Side-chain swaps in a minibinder for a Brevundimonas DUF86 protein

The starting design was a 70-residue minibinder that laid two helices against a mostly helical patch of its target, a DUF86 domain-containing protein from Brevundimonas. Every structure and binding effect described here was predicted by computer rather than measured.

Target sequence: MSSERPDPVLISELRESVSRIEEYLVGHSVGSFRADMRTRDAVCMRLIVIGEAANRLTDDGKARLPHLNWDGMAGLRHMLAHDYGAASPSLLWSIVTVSVPQLADALSQLPEDSCSSPSSPP

Starting binder sequence: DAYRRFLERKLQKLENFAEWLENLYAALARLAEAHGGLAAEEYRSAMEVVARQIAKTKRQMREARRLLGL

Folding the sequences together gives this model.
């Protein structure tokens, strides 16, 4: 089993990417989003990171959120890499307003790994 | 035999992606019905793009099935 990034890191990348997408969209309407190529490029990059993380998660990692369509999200990366019709403002807007909130909600239901070691050495 | 397993995984991933897209399409349809005017038009425009992606994905599934003898 070869893994450059373990599942907890991949989950953290998912949470971060969702958070960045939400931040990028603050104050945007569909019209301002359509006109803002830099925001669209940033969103597209974050969606690709989401798809890569979904593609790399182990079966154990995916089982933590079994209701998510992990292969579907991994396919998102492939779709955006071809980028002609798939990177359209309308499609990106639909993904960030429909699909990304579903992912965000699912991630919020995961127990945080708050059992991080309380390494307060004496 | 490694190639057959690769095609089987590819087909499964395409099937799951098609399902993901169909769910997105259905959600957009509901949003278009819940909103009027310009917002509904934007959702319908997105539905058209998603429909084209579904059709593309299903063509890829058909090819993968053909290569597998299904």
């Amino acid at each position: 089993m070869s893994s450059e990034r373990p599942d907890p890191v991949l989950i953290s990348e998912l949470r971060e990417s969702v958070s960045r997408i939400e931040e990028y969209l603050v104050g945007h309407s569909v019209g301002s989003f359509r006109a803002d190529m830099r925001t669209r490029d940033a969103v597209c990059m974050r969606l690709i990171v989401i798809g890569e993380a979904a593609n790399r998660l182990t079966d154990d990692g995916k089982a933590r959120l079994p209701h998510l369509n992990w292969d579907g999200m991994a396919g998102l990366r492939h779709m955006l890499a071809h980028d002609y019709g798939a990177a359209s403002p309308s499609l990106l807007w639909s993904i960030v307003t429909v699909s990304v909130p579903q992912l965000a909600d699912a991630l919020s239901q995961l127990p945080e790994d708050s059992c991080s070691s309380p390494s307060s050495p004496p | 035999d490694a190639y057959r397993r690769f095609l089987e995984r590819k087909l499964q991933k395409l099937e799951n992606f098609a399902e993901w897209l169909e769910n997105l399409y259905a959600a957009l349809a509901r949003l278009a019905e819940a909103h009027g005017g310009l917002a509904a038009e934007e959702y319908r425009s997105a539905m058209e793009v998603v429909a084209r992606q579904i059709a593309k994905t299903k063509r890829q599934m058909r090819e993968a099935r053909r290569l597998l003898g299904l």

On the binder's first helix, K13 rested against target D71, and N16 hydrogen-bonded to target N69 and D71. Binder F17 covered target G72, G75 and M79, while binder W20 lay against target N69, G72, L76 and S99. Farther along, binder L24 and L28 met target V98 and S94, respectively. On the second helix, E42 touched target V30 and formed a salt bridge with target R34, and binder A46, V49 and Q53 sat against target S90, L91 and M79, in that order.

Each design below was made from, and compared with, the parent sequence, meaning the best one up to that point.

1. Swapping W to F at position 20 was predicted to strengthen binding. The smaller ring stayed against target G72 and S99 but gave up N69 and L76. Elsewhere, binder L24 reached target S94, and binder E42 gained a hydrogen bond to target S90, so the benefit may have come from how the rest of the interface settled. This design became the parent sequence.

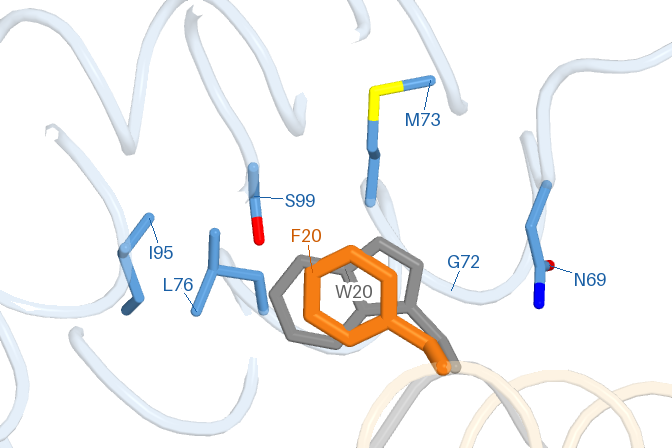
W to F at position 20, with the old side chain in gray, the new one in orange, and target N69, G72, M73, L76, I95 and S99 in blue. Here and below, any dashes link polar atoms that lie close in one sampled model; the discussion ignores those that don't recur across predictions.

2. The design with K to Y at position 56 came out behind in the prediction. The lysine, on the second helix, had formed a salt bridge with target D83. Tyrosine carries no positive charge and found no lasting partner on the target, which probably explains the loss. K56 stayed.

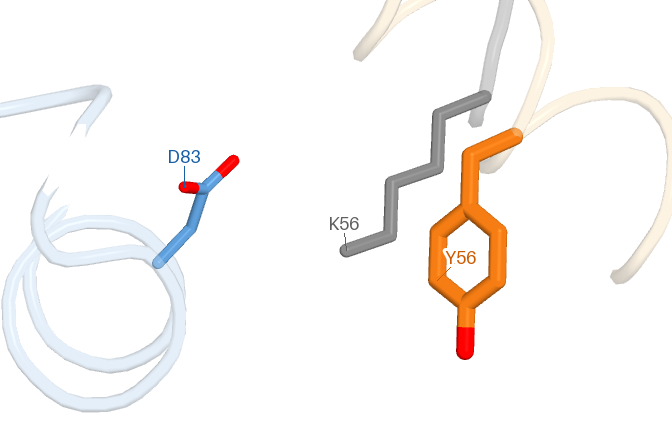
K to Y at position 56, beside target D83.

3. Changing E to D at position 42 left predicted binding about where it was. The shorter acid kept the salt bridge to target R34, though it no longer nestled against target V30 and R34 or hydrogen-bonded to S90. The charge pair may have been enough to preserve what glutamate offered. The parent sequence was unchanged.

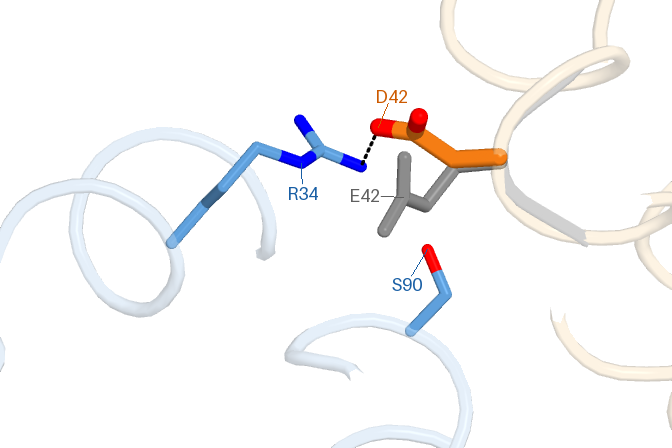
E to D at position 42, with target R34 and S90 and the old binder overlaid on the new pose.

4. A swap of Q to F at position 53 was predicted to be harmless, but no help. Glutamine had leaned on target M79 and hydrogen-bonded to target D83. The ring spread across target M79, D83 and A86 without that bond, and binder F17 lost touch with target L76. The wider contact perhaps just offset those losses, and the swap was not kept.

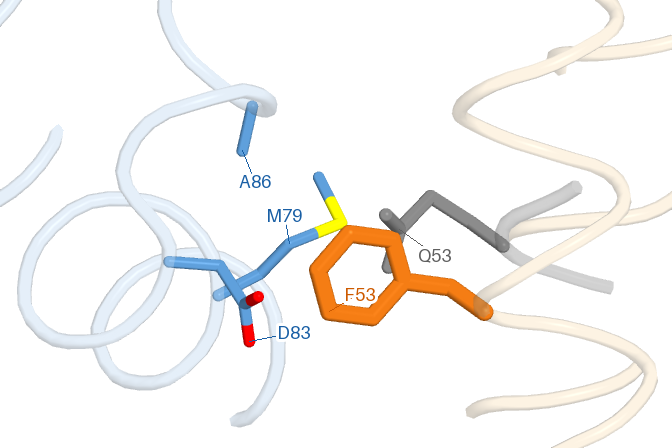
Q to F at position 53, near target M79, D83 and A86.

5. Pairing L to H at position 28 with Q to I at position 53 gave a predicted loss. Histidine met target S94 as leucine had. Isoleucine stayed on target M79 but could not hydrogen-bond to D83, and binder F17 again parted from target L76. The missing bond, the more polar residue at 28, or both could have been responsible. Neither swap went forward.

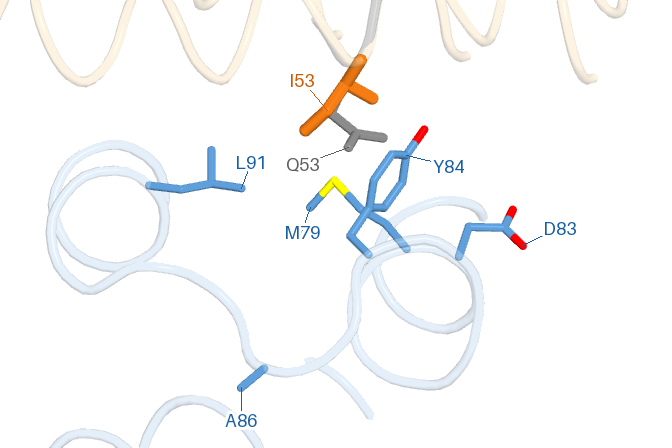
Q to I at position 53, among target M79, D83, Y84, A86 and L91.

6. Swapping N to D at position 23 made no real difference to the prediction. Neither side chain kept up a contact with the target from this spot on the first helix, so the added negative charge presumably had little to act on. The parent sequence retained N23.

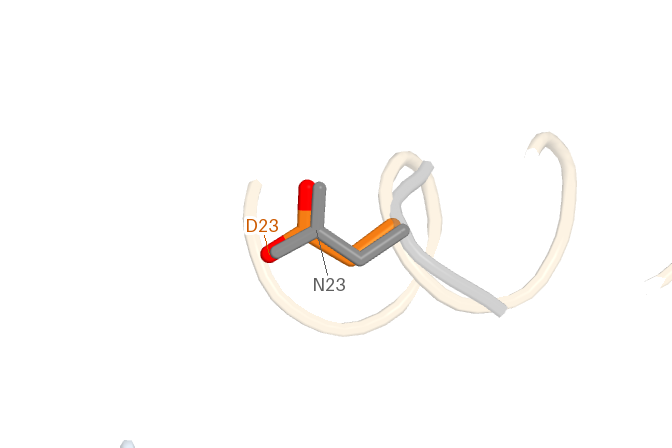
N to D at position 23, with no target residue near enough to be drawn.

7. With S to E at position 45, the design was about as likely to bind as the parent sequence, by the model. This second-helix position traded serine's hydrogen bond to target S90 for a salt bridge to target R34. It looked like an even exchange of polar contacts, and the swap was set aside.

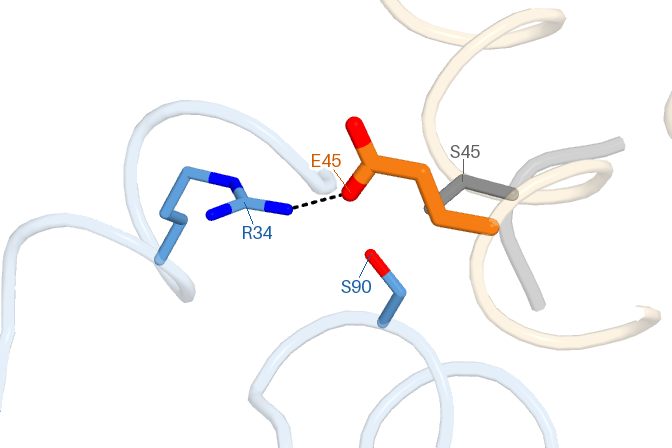
S to E at position 45, with target R34 and S90.

8. Changing E to T at position 42 came out ahead in the prediction. Threonine replaced the salt bridge to target R34 with a hydrogen bond and gave up the hydrogen bond to target S90, but it fitted against target V30, S90 and W93. Binder L38 also reached target V30 and binder F20 reached target N69, while binder L24 left target S94. A compact side chain with both a methyl and a hydroxyl group may suit this partly greasy, partly polar corner. The parent sequence now carried F20 and T42.

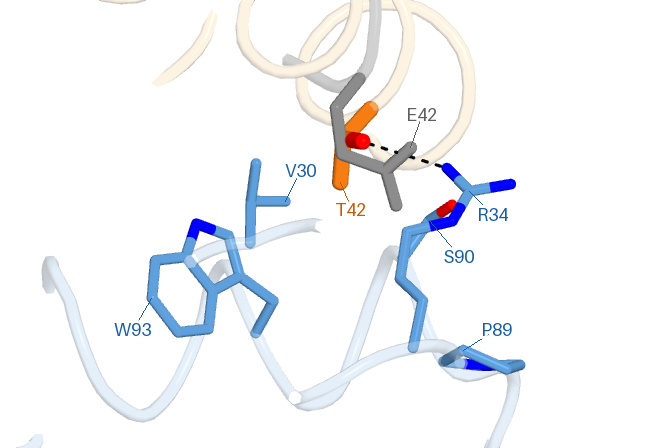
E to T at position 42, surrounded by target V30, R34, P89, S90 and W93.

9. Combining F to N at position 20 with Q to F at position 53 was predicted to weaken binding severely. In the parent sequence, F20 lay on target N69, G72 and L76, and Q53 engaged target M79 and D83. The variant could not be placed reliably on the target, so there were no new contacts to read. Since the swap at 53 had been neutral in an earlier parent sequence, suspicion fell on losing the ring at 20, though this design did not isolate it. Both swaps were dropped.

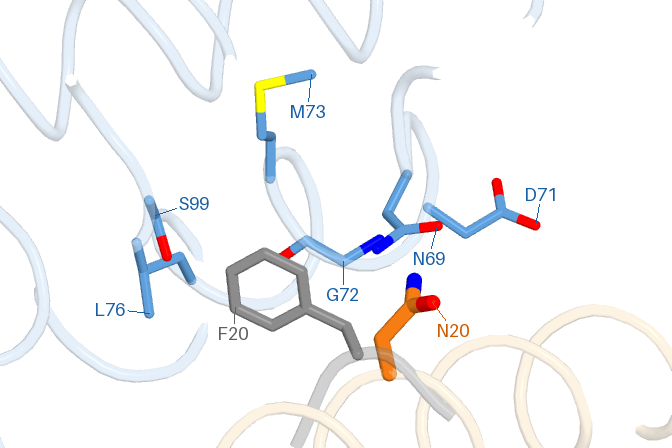
F to N at position 20, with target N69, D71, G72, M73, L76 and S99.

10. The swap of Y to I at position 43 brought a large predicted loss. From the second helix, tyrosine had both pressed against target W93 and hydrogen-bonded to it, whereas isoleucine held no stable contact. Binder T42 also lost target W93, binder L38 lost target V30, and binder F20 lost target N69. The long ring and its hydroxyl seem to have helped seat the surrounding interface, and Y43 was retained.

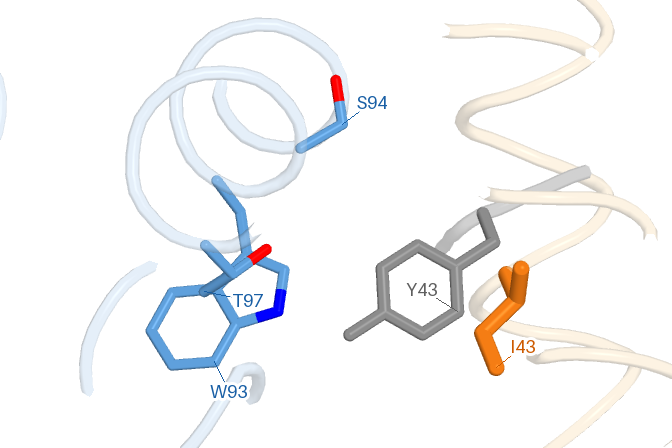
Y to I at position 43, near target W93, S94 and T97.

11. Together, N to R at position 16 and T to V at position 42 made the design less likely to bind, by the model. Arginine kept the backbone hydrogen bond to target N69 and added further bonding and contact there, but it touched target D71 without hydrogen-bonding to it. Valine, shaped like threonine but lacking the hydroxyl, sat against target V30, R34 and S90, losing the hydrogen bond to R34 and the contact with W93. Binder F20 also slipped off target N69. Either missing hydrogen bond might have mattered, and neither swap was kept.

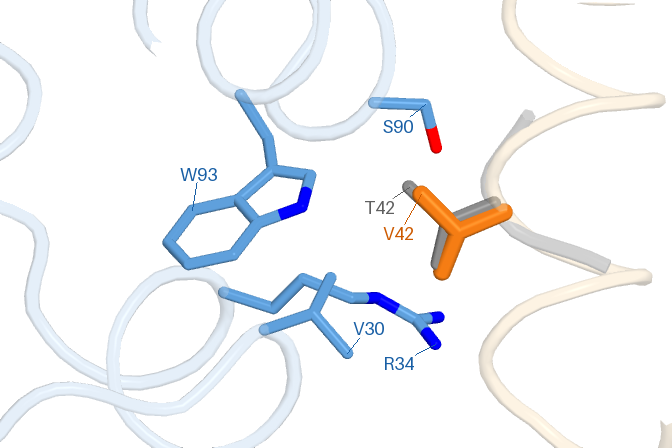
T to V at position 42, with target V30, R34, S90 and W93.

12. The design with F to Q at position 20 and A to F at position 46 fell far behind in the prediction. It had no trustworthy placement on the target. Glutamine removed the ring that had covered target N69, G72 and L76, while phenylalanine added bulk where a small alanine had met target S90. Lost hydrophobic contact and crowding were both plausible causes. The parent sequence stood.

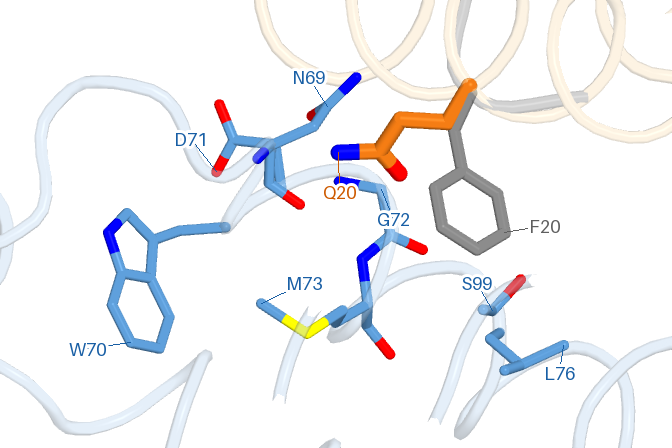
F to Q at position 20, overlaid on the earlier design's pose, with target residues including N69, G72, L76 and S99.

13. Swapping E to N at position 19 was neutral in the prediction. Both side chains only grazed target N69, suggesting that this first-helix position lay at the rim of the interface, where charge and length counted for little. E19 remained.

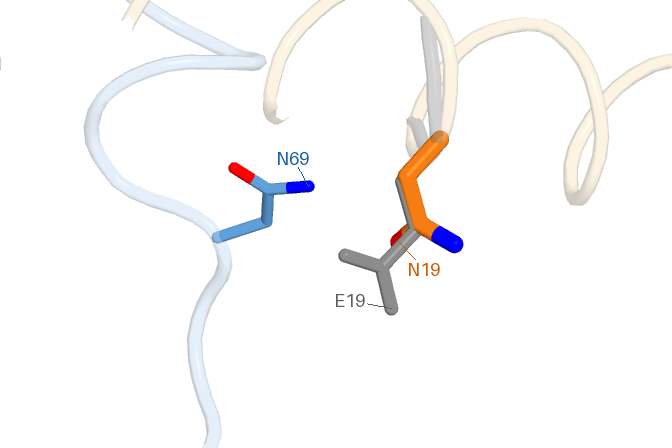
E to N at position 19, beside target N69.

14. A change of K to L at position 13 was predicted to be harmful. Lysine had lain against target D71, but leucine met target H78 and the binder moved. Binder F20, L24 and L31 picked up target I95, S94 and V98, respectively, yet binder N16 lost its hydrogen bonds to target N69 and D71, and binder F17 left target G72. A positive side chain near the acidic D71 may have helped hold the helix in register. The swap was discarded.

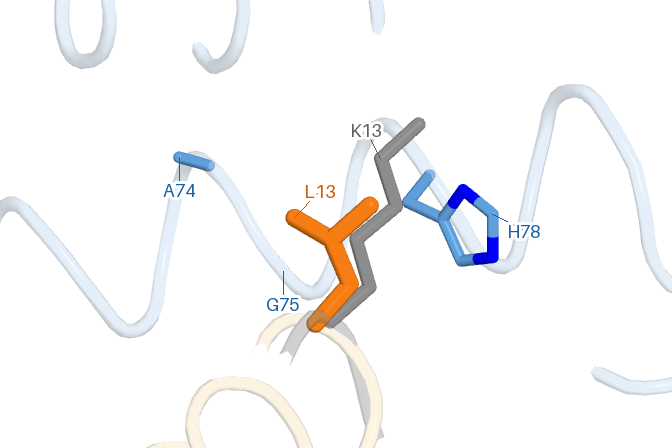
K to L at position 13, with target A74, G75 and H78 and the old binder overlaid on the new pose.

15. With F to H at position 17, the design was far less likely to bind, by the model. Phenylalanine had covered target G72, G75, L76 and M79, where the glycines leave room for a ring to lie close to the helix beside hydrophobic neighbors. The variant's position on the target was too uncertain to show contacts, but histidine was probably too polar, and perhaps too small, for that surface. F17 stayed.

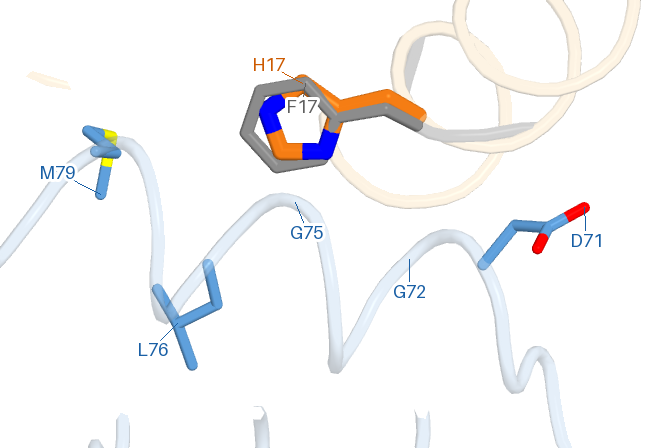
F to H at position 17, overlaid on the earlier design's pose, with target D71, G72, G75, L76 and M79.

16. Pairing F to W at position 20 with S to E at position 45 produced a predicted gain. Tryptophan lay on target N69, G72 and L76, as phenylalanine had, and glutamate exchanged the hydrogen bond to target S90 for a salt bridge to target R34. Binder Y43 gained contact with target S94 and a hydrogen bond to target T97. Earlier, W20 had trailed F20 and E45 had been neutral, so context seemed to matter. E45 may have been more useful once position 42 no longer offered R34 an acid, but neither swap could be credited alone. Both were kept.

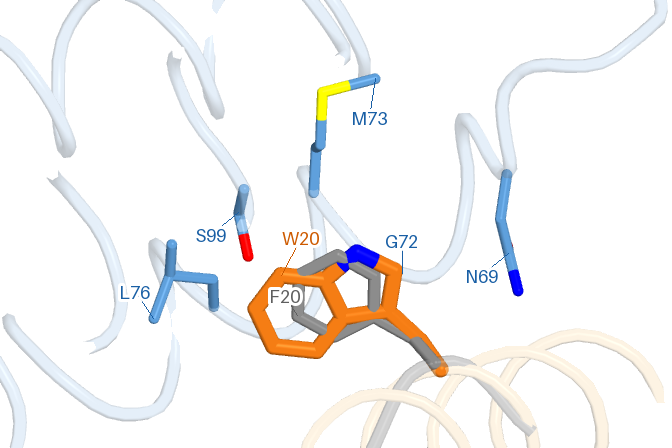
F to W at position 20, with target N69, G72, M73, L76 and S99.

That last design was the best overall, and it came out far ahead of the start in the prediction, with a confidently modelled interface. With tryptophan back at position 20, it differed from the start only by E to T at position 42 and S to E at position 45.

Final binder sequence: DAYRRFLERKLQKLENFAEWLENLYAALARLAEAHGGLAAETYREAMEVVARQIAKTKRQMREARRLLGL

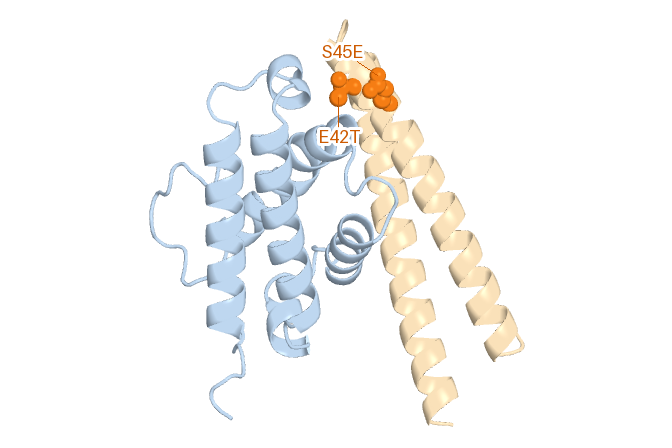
The whole final complex, with the target in pale blue, the binder in pale orange, and the side chains that differ from the start as orange spheres.

For this target, the predictions favored an interface carried by aromatic side chains at binder positions 17, 20 and 43. Phenylalanine at 17 covered the surface around target G72, G75 and M79. Either phenylalanine or tryptophan served at 20, with the better choice apparently depending on the rest of the sequence. Tyrosine at 43 supplied a ring for target W93 and S94 and a hydroxyl for hydrogen bonding.

Around those rings, the predictions favored well-matched polar partners: binder K13 and N16 by target D71, binder K56 by target D83, and a compact threonine at 42 together with glutamate at 45 by target R34. Binder positions 19, 23 and 53 each tolerated the single swap tried there. The changes to avoid, by the model, were giving up tyrosine at 43, putting a polar ring at 17, and replacing the lysines at 13 or 56 with uncharged, more hydrophobic residues. Polar, non-aromatic residues at 20 also looked risky, as did bulk at 46, though those appeared only in paired swaps.